# Designing a minibinder against a RelE/ParE family toxin

The target is a type II toxin-antitoxin system toxin of the RelE/ParE family, from an unclassified Cenarchaeum. Its site comprises an N-terminal strand and neighbouring helices, strands and loops.

Target sequence: MTSEVKWILVQSRQYEKHRKRYQHDQNVSKTLCERLKSLQDAKDPERLGDIKVGPLNGAYGTRLSKSVRLLFMVDRGAKIIRLLGIGDHKNVYHHD

Starting binder, 84 residues: MNDDGYPTILVDDDGREYRETIDGAIVVVLSGPRESPDRQTLFVIARFPGKDTVRYEPITAPADVTDAQIRELAAAAVAELAAQ

Modelled complex:
């Protein structure tokens, strides 16, 4: 049985700060937990998100609520999912 | 983290990241947060491409761990993975 391989989630302090912003939003927090479990158990975590283009090229996003998304990257070679951030849109330039 | 027990790694944004291919395996070593002024956690992750198994090991190391010491940890992780 080879289906028990789990992806390792890698988070930065910046991601942790983003996560704390939503720690009291019960809907976002519950959905985040569900998404992280699904990502770790997936054979192809990329399929659980929509690929981004432009400055976030190579990243994937998945909805946590109507307006909040989890951004992540997949490193298949090392079997790592890098959690990039949680936010209301692309927040690269602070325009939202 | 949360109480679901899923493994996650918190890395130091200013820490080192080491990545290399050793004997066909991909190894990544990530610096975690400082545990004290002179100690840190390193996360050693090794995998053969195309295989479903991943070796993951958190290790307590000196804050001033050298590149040579990191390479030794990486090689040991690959050897242990290959022996499985």
């Amino acid at each position: 049985m080879t289906s028990e391989v789990k992806w390792i989630l890698v988070q930065s302090r910046q991601y942790e700060k983003h996560r704390k912003r939503y720690q009291h939003d019960q809907n976002v927090s519950k959905t985040l937990c569900e998404r992280l479990k699904s990502l770790q158990d997936a054979k192809d975590p990329e399929r659980l998100g929509d690929i981004k283009v432009g400055p976030l090229n190579g990243a994937y996003g998945t909805r946590l609520s109507k307006s909040v998304r989890l951004l992540f990257m997949v490193d298949r070679g090392a079997k790592i999912i890098r959690l990039l951030g949680i936010g209301d849109h692309k927040n690269v330039y602070h325009h939202d | 983290m949360n109480d679901d027990g899923y493994p996650t790694i918190l890395v130091d944004d200013d820490g080192r990241e080491y990545r290399e291919t050793i004997d066909g395996a991909i190894v990544v070593v990530l610096s975690g947060p400082r545990e004290s002024p002179d100690r840190q956690t390193l996360f050693v992750i090794a995998r053969f491409p195309g295989k479903d198994t991943v070796r993951y090991e958190p290790i307590t190391a000196p804050a001033d761990v050298t590149d040579a010491q990191i390479r030794e940890l990486a090689a040991a992780a690959v050897a242990e993975l290959a022996a499985q």

All complexes were computer models, so every binding outcome is a prediction rather than a measurement. Each mutant was made from, and compared with, the best binder so far, called the template. Mutated positions always refer to the binder.

## The sheet face and its edges

The first mutant combined R to W at position 19 with I to M at position 45. R19 had formed a salt bridge with target D75, and I45 had packed against target I8 and I80. The pair was predicted to impair binding severely, leaving no reliable pose. Either the lost charge pair or altered hydrophobic packing could have been responsible.

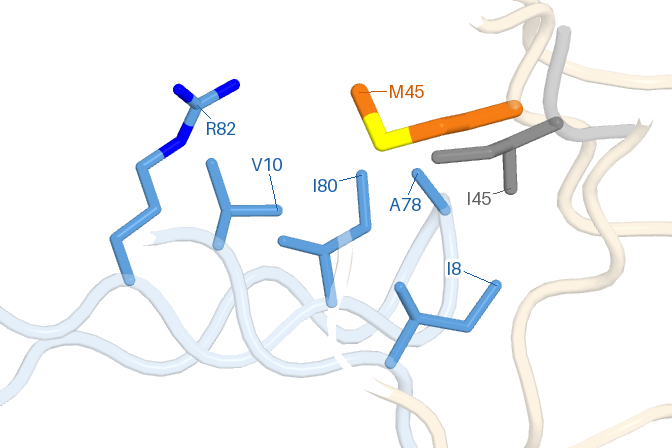
I to M at position 45, overlaid on the template pose near target I8 and I80, with the old side chain gray, the new orange and target residues blue. Only one of the repeated predictions is pictured each time, with dashes for its possible hydrogen bonds; only those that persist from model to model count as bonds in the text.

Next came L to M at position 10, which lay against target Q11 and S12, and V to Y at position 54, a loop residue touching target K79. The mutant ranked about level. M10 kept its partners and reached target E16, while Y54 moved to target V5, suggesting room for alternative packing.

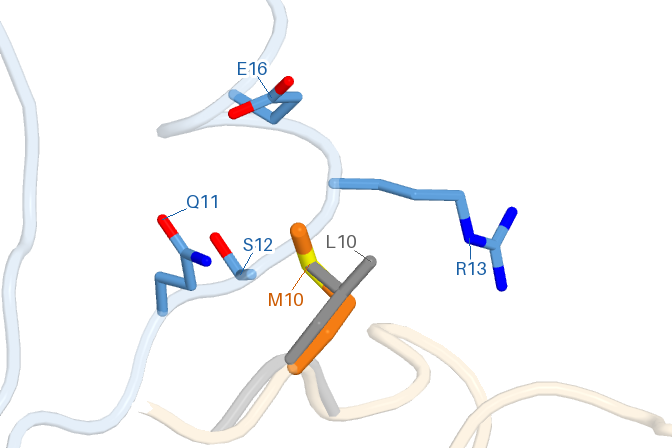
L to M at position 10, with target Q11, S12 and E16.

I to D at position 45, opposite target I8 and I80, was paired with R to M at position 47. R47 had hydrogen-bonded to the backbone of target R76 and lain against the like-charged target K79. The mutant ranked far worse and had no dependable pose. Burying a carboxylate against two isoleucines was the likelier cost.

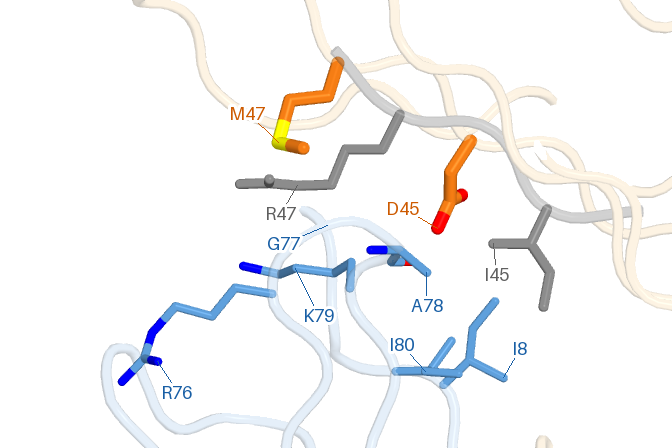
R to M at position 47 and I to D at position 45, with target I8, R76, K79 and I80.

Another mutant carried L to I at position 30, over target V10, and R to I at position 47, beside target R76 and K79. This was predicted to be harmless. I30 only grazed target V10 and I80, while I47 packed on target A78 and K79. The arginine thus seemed dispensable, strengthening the suspicion against D45.

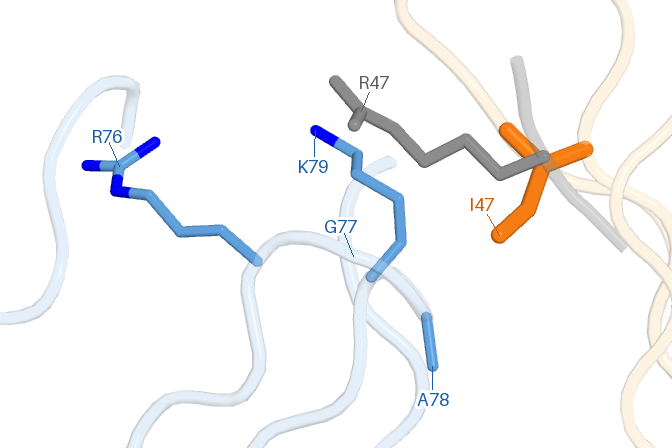
R to I at position 47, with target R76, A78 and K79.

## The flanking loops

D to E at position 13 lengthened a loop residue that touched target R13 and hydrogen-bonded to its backbone. Predicted binding was essentially unchanged. E13 added hydrogen bonds to target S12 and the Q14 backbone, but its greater flexibility may have offset them.

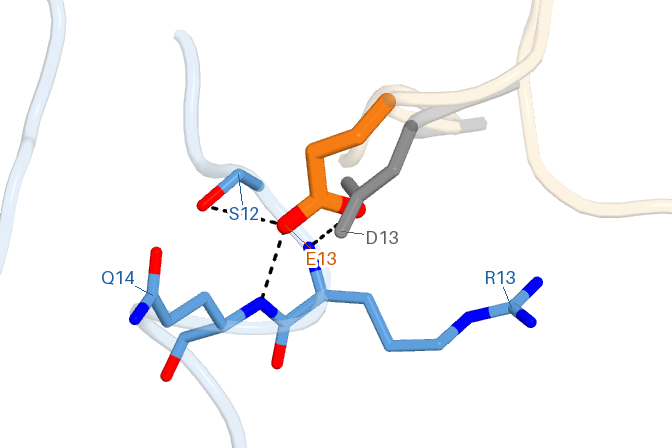
D to E at position 13, with target S12, R13 and Q14.

D to Y at position 13, against target R13, was then combined with R to E at position 47, beside target R76 and K79. The ranking hardly moved, although the pose shifted. Y13 packed on target R13 and hydrogen-bonded to target E16; E47 touched target K79 without a salt bridge. Neither original charge appeared essential.

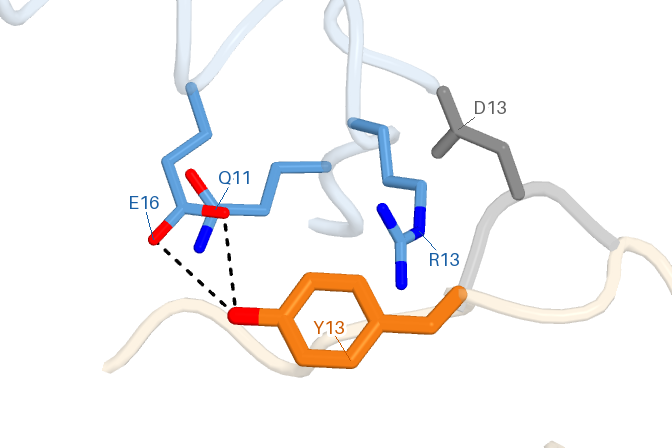
D to Y at position 13, with the template overlaid on the new pose near target R13 and E16.

Y to H at position 6 replaced a ring resting on target K37 and Q40. The mutation was predicted to be neutral. H6 packed on target K6 and Q40 and hydrogen-bonded to target D41, so a smaller polar ring apparently sufficed.

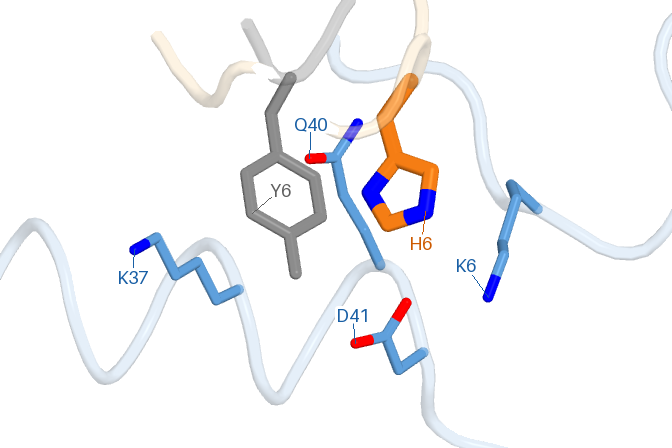
Y to H at position 6, with target K6, K37, Q40 and D41.

R to I at position 19, the partner of target D75, came with V to W at position 54, next to target K79. The modelled interface deteriorated, and the pose became uncertain. Since tyrosine had been tolerated at 54, the missing salt bridge was a plausible cause, though tryptophan might also have been too bulky.

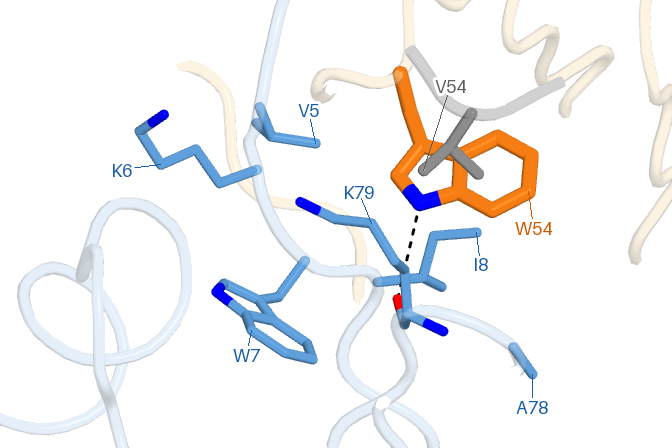
V to W at position 54, with target V5, I8 and K79.

D to Q at position 13, facing target R13, accompanied D to W at position 52, which touched target T2 and V5. Together they were predicted to be harmful. Q13 packed on target S12 without the backbone hydrogen bond, and W52 lay on target E4. Either loop may have fitted less well.

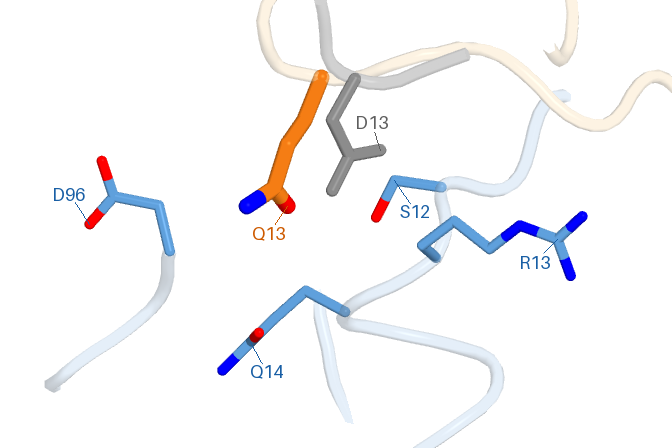
D to Q at position 13, with target S12, R13 and Q14.

## The paired strand and its surroundings

P to A at position 7 and T to S at position 8 altered the binder's first strand. P7 had touched target Q40 and bonded to it through the backbone; T8 had packed on target L9. The modelled interface improved, and this mutant became the template. A7 kept the Q40 bond, packed on target I8 and gained a backbone hydrogen bond with target L9, while S8 added a hydrogen bond to target Q11. Proline lacks a backbone NH, so replacing it plausibly extended the strand pairing, although neither mutation was tested alone.

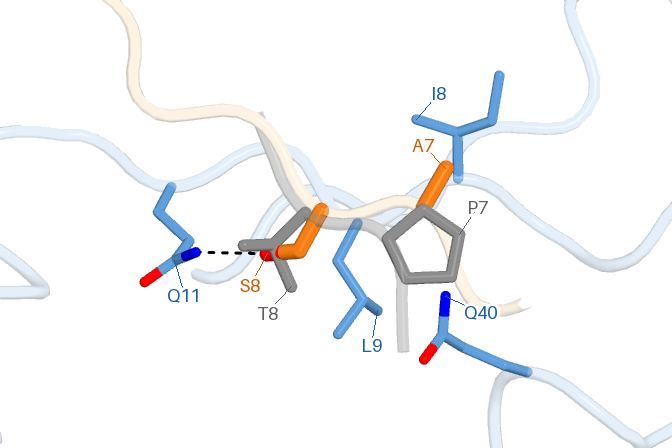
P to A at position 7 and T to S at position 8, with target I8, L9, Q11 and Q40.

I to W at position 9 was joined by R to Q at position 47. I9 had packed on target I8 and V10 and paired its backbone with target L9 and Q11; R47 now bonded to the backbone of target R76 and G77. This mutant ranked far worse, with no credible pose. Position 47 had accepted other residues, so crowding of the paired strands by tryptophan seemed more likely.

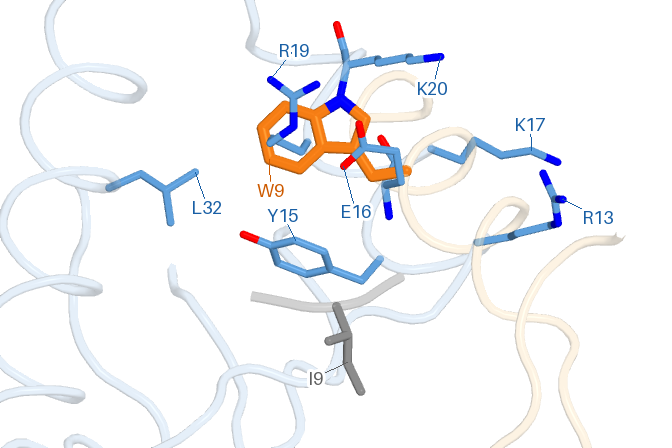
I to W at position 9, overlaid on the template pose, with target R13, Y15 and E16.

Y to N at position 6 was combined with D to Q at position 13. In this template, Y6 touched target K6, Q40 and D41, and D13 bonded to the backbone of target R13 and Q14. The mutations were predicted to impair binding. N6 merely brushed target Q40, as Q13 did target S12, and binder A7 lost its Q40 bond. Both ends of the strand appeared to loosen.

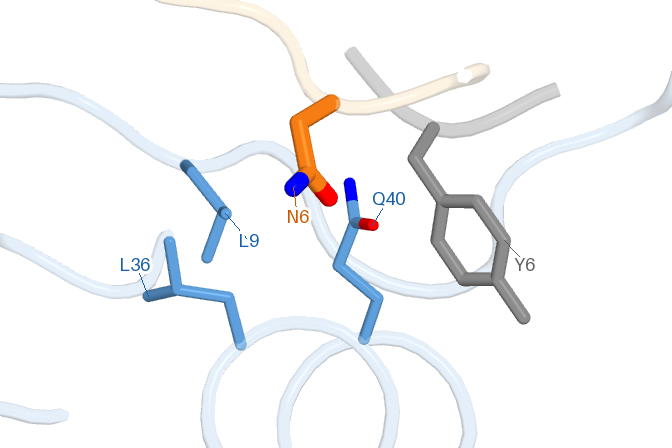
Y to N at position 6, with the template overlaid on the new pose near target L9, L36 and Q40.

L to A at position 10 shortened a side chain touching target Q11 and E16, while D to Y at position 52 replaced one now salt-bridged to target K79. The modelled interface deteriorated sharply. Both new residues made only glancing contacts, so lost packing and the lost charge pair may each have contributed.

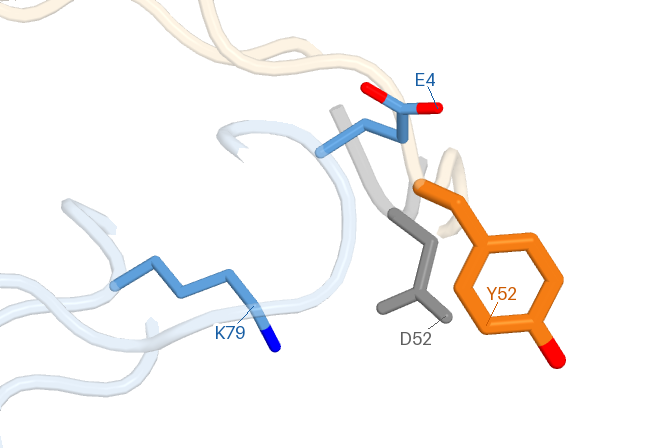
D to Y at position 52, with target E4 and K79.

Y to D at position 6, against target K6, Q40 and D41, was paired with R to G at position 19, opposite target D75 and near target R82. The pair was predicted to be very harmful, and no trustworthy pose emerged. Loss of the ring, loss of the salt bridge or glycine's destabilization of a strand could each explain it.

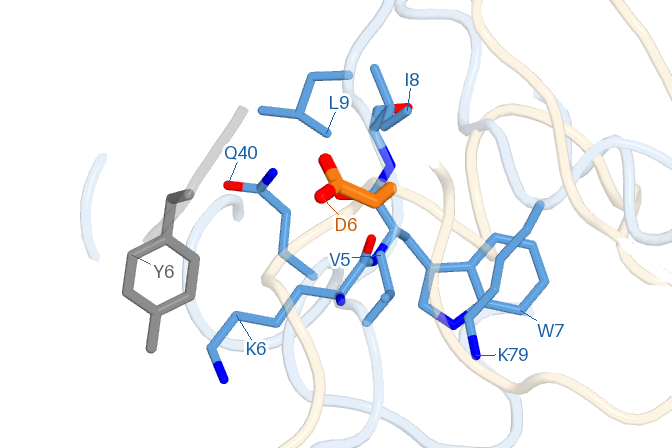
Y to D at position 6, overlaid on the template pose near target K6, L9 and Q40.

I to L at position 9 changed only the branching of the side chain over target I8 and V10. It ranked worse. L9 of the binder kept the same contacts, but binder A7 lost its strand-pairing bond and R47 its bond to target G77. Beta-branched isoleucine, which favors strands, probably held this segment in better shape.

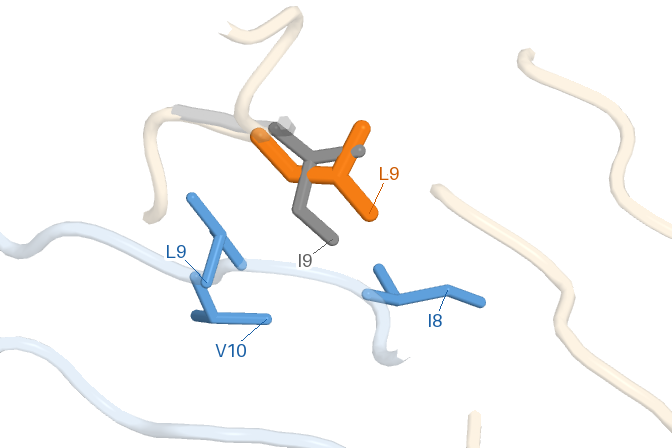
I to L at position 9, with target I8, L9 and V10.

## The periphery

G to Y at position 5 added a ring where the binder had scarcely touched target K6. This was predicted to impair binding. Y5 packed on target C33 and K37, but binder R47 approached the like-charged target K79. The loop may also have needed glycine's flexibility.

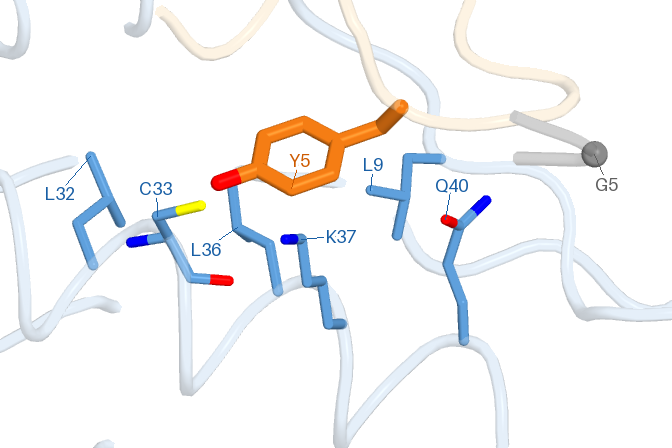
G to Y at position 5, with the template overlaid on the new pose near target C33 and K37.

D to S at position 4 and A to E at position 75 affected a loop residue and a helix residue, neither in steady contact with the target. The mutant ranked far better and became the template. Neither new residue made steady contact either. Elsewhere, binder V28 packed on target I80, K51 formed a salt bridge with target E4, and the D52 backbone bonded to target K79. The effect was presumably indirect, and could not be assigned to one mutation.

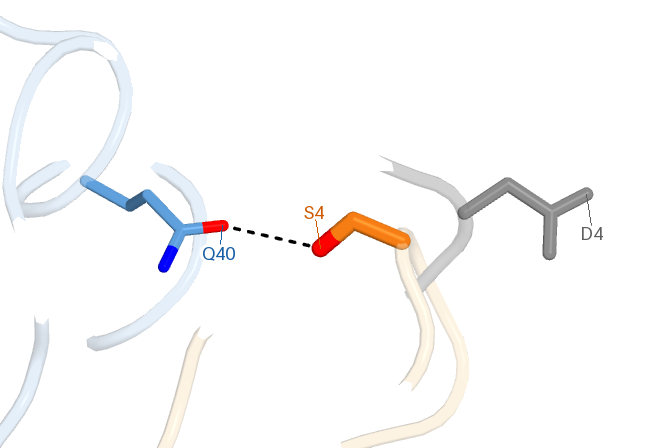
D to S at position 4, with target Q40.

K to E at position 51 reversed the charge of the residue salt-bridged to target E4. The mutation was predicted to improve binding and was retained. E51 sat near the like-charged target E4; binder Y6 gained packing on target C33, while A7 lost its backbone bond with target L9. These contacts did not explain the gain.

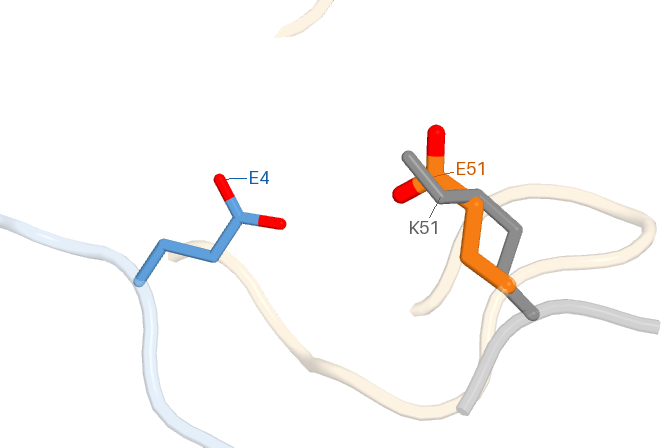
K to E at position 51, with target E4.

## What the target wants from a binder

The best design carried S4, A7, S8, E51 and E75. It ranked far better than the starting binder, with a confidently modelled interface.

Final binder: MNDSGYASILVDDDGREYRETIDGAIVVVLSGPRESPDRQTLFVIARFPGEDTVRYEPITAPADVTDAQIRELAEAAVAELAAQ

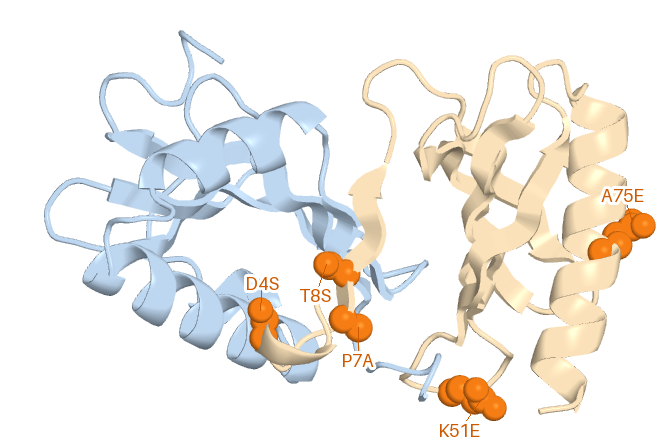
The final complex, with the target pale blue, the binder pale orange and side chains differing from the start shown as orange spheres.

The predictions favored a binder strand paired through I9 and V11 with target L9 and Q11, with isoleucine at 9 and the small A7 and S8 preceding it. Binder V28, L30 and I45 covered the hydrophobic patch of target I8, V10 and I80. Salt bridges from binder E17 to target R82 and R19 to target D75 lay alongside, and binder residues 52 to 56 followed the target's N-terminus.

The models also favored glycine at binder position 5, a ring at 6, a sizeable nonpolar side chain at 10, a hydrogen-bonding residue such as aspartate or glutamate at 13, and aspartate at 52. Position 47 was permissive. They argued against leucine or tryptophan at 9, glutamine at 13, aromatics at 52, and replacing R19 or I45, although most of that evidence came from double mutants. Added contacts alone did not ensure better predicted binding, and positions outside the interface were worth varying.